Client: My target is a Rieske family ferredoxin from Pseudomonadota: MNILQWHHVCACDDVDEEDVIEFQHDGKLYAVYHTPSGFYASAGLCTHETARLTEGLVFGEVIECPMHMGRFHIPTGAAKGAPVCINLVVHPVKVEDNNVFIGLPCD

My starting design is an 87-residue minibinder: GAEEMFERQIQFFARVIVAKTLDEGLSEEEFEELLAYMEKHLMGLLRQMQGVSPEELEGYRARFRERMLFYIRLFMPQEEARRAAAQ

A model of the two together, with the target as the first chain:
Amino acid sequence: MNILQWHHVCACDDVDEEDVIEFQHDGKLYAVYHTPSGFYASAGLCTHETARLTEGLVFGEVIECPMHMGRFHIPTGAAKGAPVCINLVVHPVKVEDNNVFIGLPCD
Amino acid sequence: GAEEMFERQIQFFARVIVAKTLDEGLSEEEFEELLAYMEKHLMGLLRQMQGVSPEELEGYRARFRERMLFYIRLFMPQEEARRAAAQ
């Protein structure tokens, strides 16, 4: 049983479609994406290296990492082939009253 | 700082363009659209950095295309050679 706390990230209009922003909470970095299919969130660092995903490029539903050009499916975190093979950790997102929230575990 | 981020991001963007060119090919229109997207994204990153003036941002914008073409020309033959060696 996972208890989530919802944290306000931004207004929906703060992130253009096919773009990404960084959200920092409790000393950790998260990436929040606006794709054609909606808003999503993941860990803020690429699994391949310590590169920040906010410095990557969003093409449709895919984020390209700035180091070694690793690619991940944004809604699921799935690694999309070499050189990456470890999926991104994804976090729940909800939209309420034109605002984006990220769900993070308590503790 | 800002200059380091600018050069680092230019190199990353150039590698993305080289990869897409060799994987799929890019029409002139697709290439220009991708450059425009990359420029917008990079200016956004630089604008968020503290201590970057509007004048400095305009300087980076003015140099963007030339620096992109420099690295694309540098990286393209390197990537072609890497792919040939992997076969």
């Amino acid at each position: 049983m996972n208890i989530l706390q919802w944290h306000h990230v931004c207004a929906c209009d703060d992130v253009d479609e096919e773009d990404v922003i960084e959200f920092q909470h409790d000393g950790k970095l998260y990436a929040v994406y606006h794709t054609p299919s909606g808003f999503y969130a993941s860990a803020g660092l690429c699994t391949h290296e310590t590169a920040r995903l906010t410095e990557g490029l969003v093409f449709g539903e895919v984020i390209e990492c700035p180091m070694h050009m690793g690619r991940f499916h944004i809604p699921t975190g799935a690694a999309k082939g070499a050189p990456v093979c470890i999926n991104l950790v994804v976090h729940p997102v909800k939209v309420e009253d034109n605002n984006v929230f990220i769900g993070l575990p308590c503790d | 700082g800002a200059e380091e981020m600018f050069e680092r991001q230019i190199q990353f963007f150039a590698r993305v363009i080289v990869a897409k060119t060799l994987d799929e090919g890019l029409s002139e229109e697709e290439f220009e659209e991708l450059l425009a997207y990359m420029e917008k994204h990079l200016m956004g990153l630089l604008r968020q950095m503290q201590g970057v003036s509007p004048e400095e941002l305009e300087g980076y914008r003015a140099r963007f295309r030339e620096r992109m073409l420099f690295y694309i020309r540098l990286f393209m033959p390197q990537e072609e050679a890497r792919r040939a060696a992997a076969q």

What does the site look like?

Consultant: All structures and outcomes here are computed predictions, not laboratory measurements. The target offers a hydrophobic patch of L57, F59, P66 and M69, bordered by acidic D16, E18, D19, E55 and E64. The binder covers it with helices 1 and 2. Each round mutates the best design so far, the parent sequence.

Client: The first round tries K20L and Y37F. Binder K20, in helix 1, rests on target F59. Binder Y37, in helix 2, touches target L57 and F59 and hydrogen-bonds to the backbone of E18 and V58. Might this variant bind more poorly?

Consultant: Yes, far poorer binding is expected. No reliable binding arrangement emerges. Phenylalanine lacks tyrosine's hydrogen-bonding hydroxyl, which may matter, though K20L could also contribute.

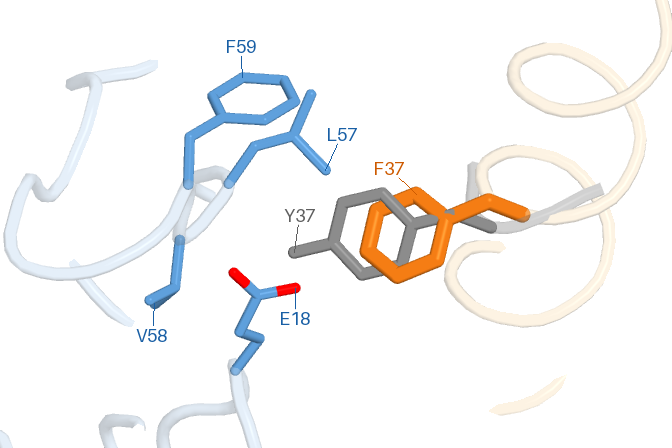
Y37F beside target E18, L57, V58 and F59, with the old side chain gray, the new one orange and target residues blue. Throughout, dashed lines are the polar contacts of just the one model drawn; the description keeps to bonds found in a majority of the models.

Client: Binder V16, in helix 1, contacts target L57, F59 and M69, while binder L34, in helix 2, shares F59 with Y37. Would V16N, L34F and Y37M be considered affinity-maturing?

Consultant: No, they sharply erode predicted affinity. The binder's placement becomes uncertain. Plausibly, polar asparagine suits the greasy patch poorly, and methionine cannot replace tyrosine's hydrogen bonds.

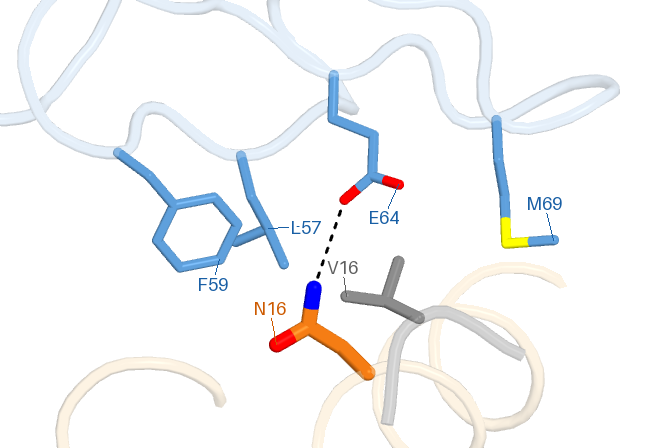
V16N near target L57, F59, E64 and M69.

Client: Binder F12, in helix 1, lies against target G56, L57, C65, P66 and M69. Binder H41, in helix 2, hydrogen-bonds to target D19 and the backbone of T54 and G56. Would F12M, Y37L and H41N be worth keeping?

Consultant: No, predicted binding declines steeply, with no dependable picture of the complex. Removing three rings together probably sacrifices both packing and hydrogen bonds.

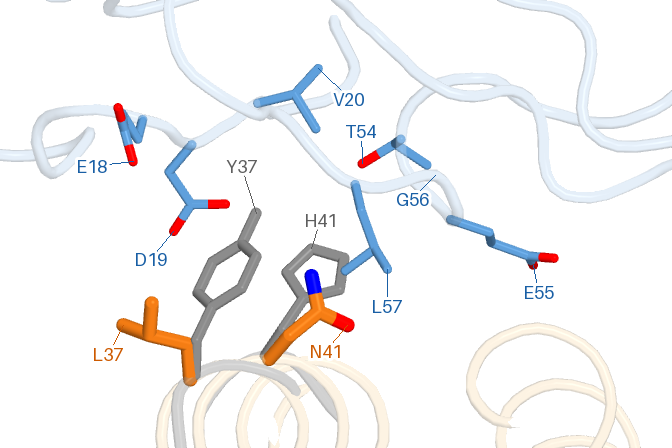
H41N and Y37L, overlaid on the parent's pose, near target E18, D19, T54 and L57.

Client: Next come M5F, F12Y and F13Y, all in helix 1. Binder M5 grazes target E55, and F13 joins F12 against target L57. Does this variant bind more tightly than the parent sequence?

Consultant: No, less tightly in the prediction. F5 settles against target E55 and Y13 retains L57. Y12 hydrogen-bonds to target E64 but loses C65 and M69, perhaps a poor trade for hydrophobic packing.

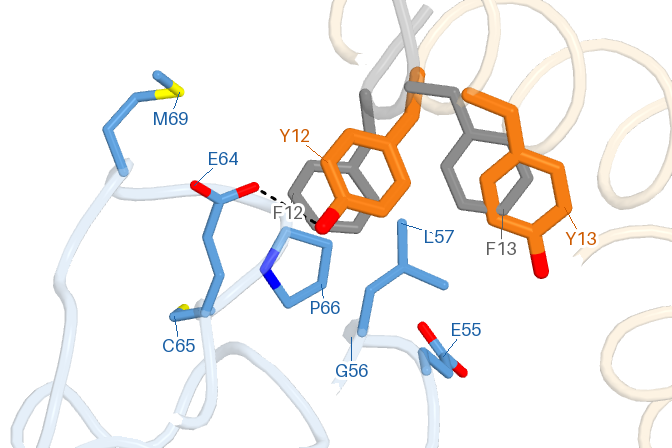
F12Y and F13Y among target L57, E64, P66 and M69.

Client: In helix 1, binder R8 forms a salt bridge with target E55, and K20 leans on target F59. Is R8H with K20I likely to gain or lose affinity?

Consultant: It is predicted to lose a great deal, and no convincing docked structure remains. Mostly neutral histidine would probably weaken the bridge, while branched isoleucine may fit worse than flexible lysine.

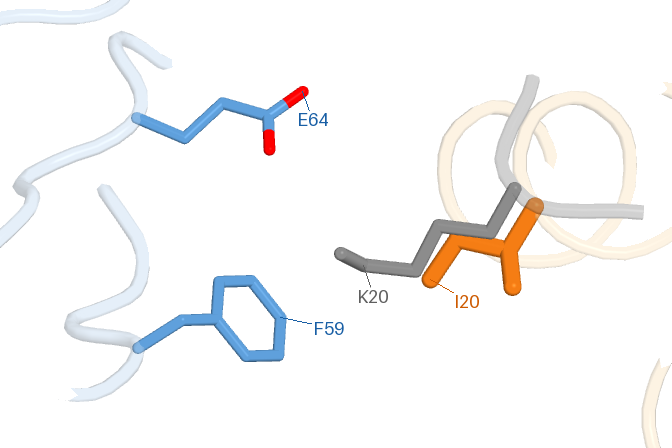
K20I beside target F59 and E64.

Client: Binder A19, in helix 1, only brushes target M69, as M5 does target E55, while Y37 holds the target's backbone. Tighter or looser after M5F, A19R and Y37R?

Consultant: Tighter, as modelled, so all three enter the parent sequence. R37 keeps the backbone bonds and adds a salt bridge to target E18. R19 pairs with target E64, despite the target's positive R71 nearby, and F5 covers target E55. Binder R15 gains contact with target M69, though R8 loses its bridge and H41 its bond to target D19. Matching the acidic rim likely helps, but no mutation can be credited alone.

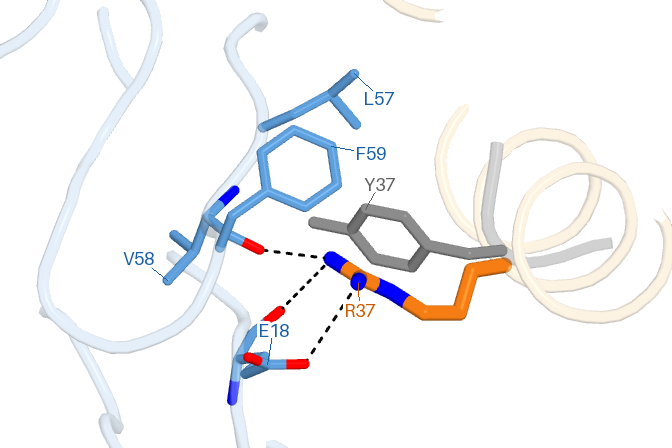
Y37R beside target E18, L57, V58 and F59.

Client: Binder R37 now grips target E18 and V58, and F13 touches target L57. Might F13L with R37M bind more poorly?

Consultant: Yes, poorer binding is expected. Both new residues touch target L57, and M37 also reaches F59. That packing apparently cannot repay the lost salt bridge and backbone bonds, although shrinking residue 13 may also cost something.

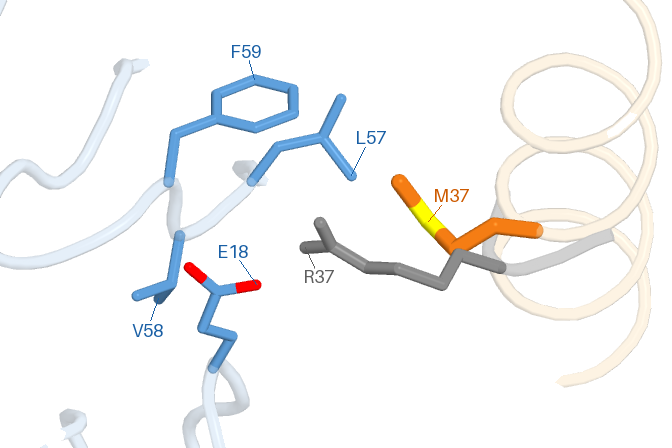
R37M near target E18, L57, V58 and F59.

Client: Binder V16 and L34 both contact target F59, and K40, in helix 2, pairs with target D16. Would V16I, L34A and K40Q mature affinity?

Consultant: No, computed affinity erodes badly. I16 touches target F59 and E64 but leaves L57 and M69, A34 makes no lasting contact, and Q40 merely skims target D16. Thinner packing and a missing charge pair probably compound each other.

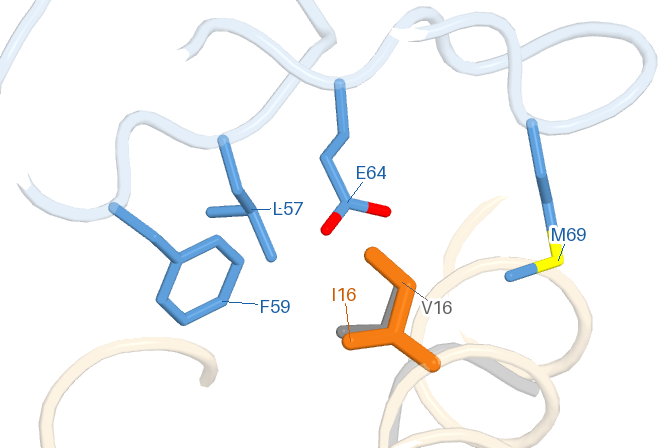
V16I among target L57, F59, E64 and M69.

Client: Binder H41 still bonds to the backbone of target T54 and G56, while M49, further along helix 2, has no stable partner. Would H41K and M49K be worth keeping?

Consultant: Yes, predicted binding improves, and both join the parent sequence. K41 keeps the bond to target T54 and forms a salt bridge with D19. K49 reaches target E22, though near the target's like-charged R52. Either new charge pair could explain the gain.

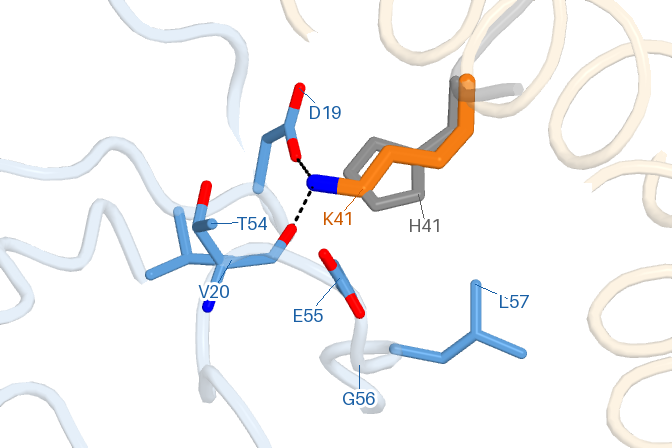
H41K beside target D19, V20, T54 and G56.

Client: Now V16L and R37D. Binder V16 sits against target L57, F59, E64 and M69, and R37 bridges to target E18. Does this variant bind more tightly than the parent sequence?

Consultant: No, it is modelled as binding far less tightly. L16 keeps valine's partners, but D37 disengages, and binder F12 loses target L57. Aspartate is the likelier problem, being short and sharing the charge of target E18.

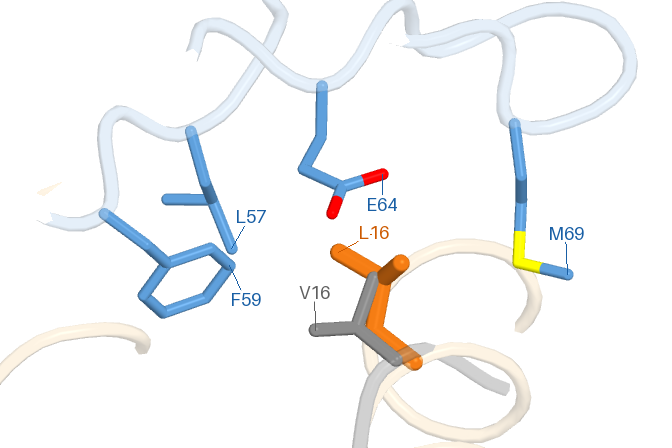
V16L among target L57, F59, E64 and M69.

Client: Binder F12 spans the patch from target L57 to M69, and K20 lies on target F59. Assess whether F12Y with K20R gains or loses affinity.

Consultant: A loss is predicted. R20 retains target F59. Y12 bonds to the backbone of target L57 and E64, but both it and binder V16 lose target M69. Again, the added hydroxyl seems to disturb a hydrophobic fit.

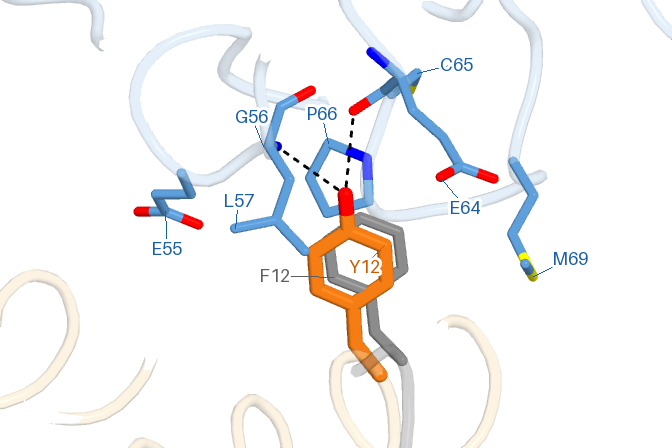
F12Y near target L57, E64, P66 and M69.

Client: F12L and R37L replace the ring on that patch and the arginine holding target E18. Tighter or looser?

Consultant: Much looser, by prediction. L12 touches only target P66 and M67, and L37 scarcely reaches target F59. Binder Q9 and K49 also lose their polar links. Leucine probably replaces neither the ring's breadth nor arginine's reach and charge.

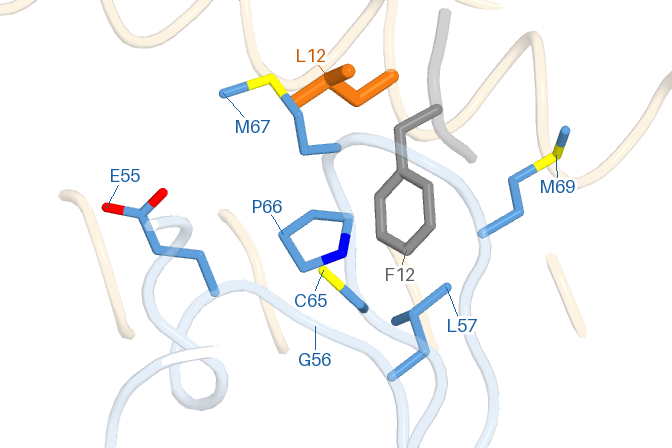
F12L near target L57, P66, M67 and M69.

Client: Binder F12 and V16 cover the hydrophobic centre, with R19 bridging to target E64. Might F12K, V16F and R19M weaken binding?

Consultant: Yes, weaker binding is expected, and the binder sits differently. K12 pairs with target D19, F16 takes over much of F12's former surface, and M19 meets target P66. The relocated ring may partly compensate, but the shift obscures individual effects.

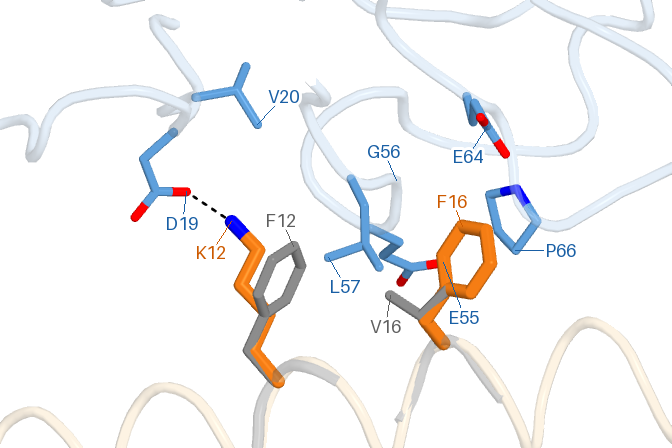
F12K and V16F, with the old binder overlaid on the new pose, near target D19, L57, E64 and P66.

Client: Binder Q9, in helix 1, hydrogen-bonds to the backbone of target E55, F13 touches target L57, and binder P54, in helix 3, lacks a steady partner. Would Q9M, F13Y and P54D count as affinity-maturing?

Consultant: No, predicted affinity stays about flat, so the parent sequence stands. M9 lies against target E55, Y13 keeps target L57, and D54 remains unengaged. New packing, or binder K49's added bond to target T54, may offset the lost hydrogen bond.

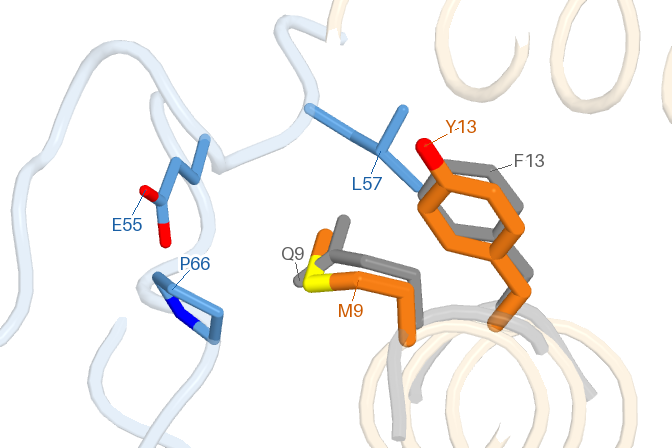
Q9M and F13Y beside target E55, L57 and P66.

Client: Binder F12 covers the patch, and K49 pairs with target E22. If F12S and K49R were adopted, would they be worth keeping?

Consultant: No, modelled binding declines. S12 contacts only target P66, bonding to its backbone, and R49 finds no lasting partner. Serine probably leaves the patch underfilled, and the lost bridge may add to the cost.

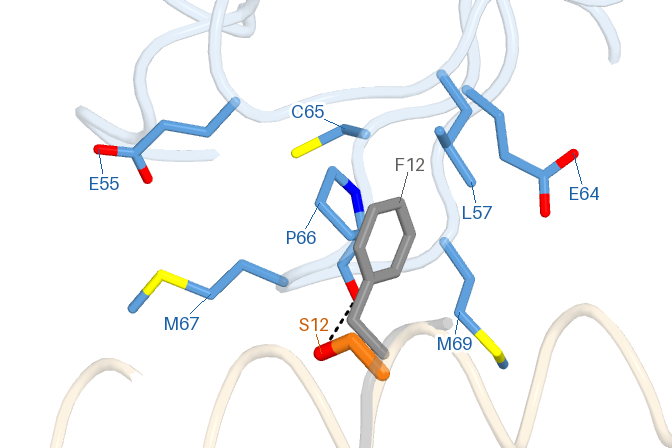
F12S near target L57, E64, P66 and M69.

Client: Consider F13Y with M38F. Binder F13 rests on target L57, which M38, in helix 2, hardly reaches. Does this variant bind more tightly than the parent sequence?

Consultant: Yes, tighter binding is predicted, and both mutations are kept. Y13 stays on target L57, while F38 presses against L57 and F59. The new ring plausibly fills spare room over the patch, though neither mutation is tested alone.

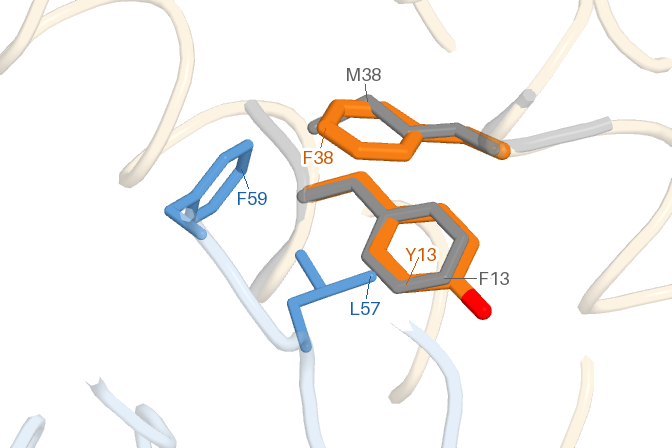
M38F and F13Y beside target L57 and F59.

Client: Which design comes out best overall?

Consultant: The one carrying M5F, F13Y, A19R, Y37R, M38F, H41K and M49K. It has a confidently modelled interface and is predicted to bind far better than the start: GAEEFFERQIQFYARVIVRKTLDEGLSEEEFEELLARFEKKLMGLLRQKQGVSPEELEGYRARFRERMLFYIRLFMPQEEARRAAAQ

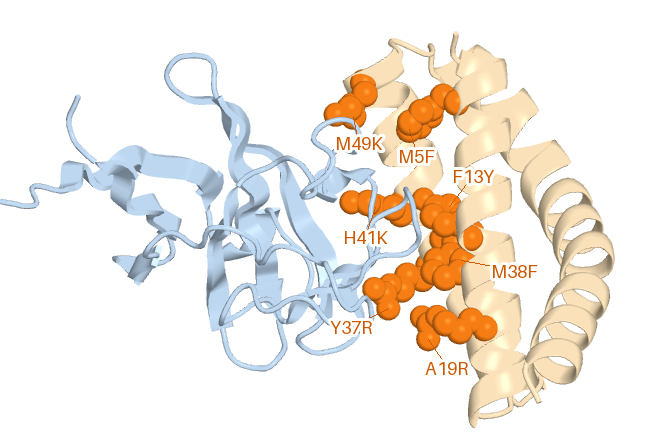
The whole final complex, with the target pale blue, the binder pale orange and side chains that differ from the start as orange spheres.

Client: So what does this target want from a binder?

Consultant: The predictions favor a hydrophobic centre ringed by positive charge. Centrally, they favor phenylalanine at binder position 12, spanning target L57, P66 and M69, and compact valine at 16. Binder Y13, L34, F38 and K20 complete the cover over target L57 and F59, while binder F5, Q9 and L45 meet target E55.

At the rim, they favor long basic side chains: R19 for target E64, R37 for E18, K40 for D16 and K41 for D19. R37 and K41 also bond to the target's backbone. Binder K49's bridge is absent from the final interface, so its role is less certain.

Since mutations always come in groups, the warnings are inferences. The predictions argue against shrinking binder F12 or making it polar, putting hydrophobic or acidic residues at 37, and trimming L34 while neutralizing K40.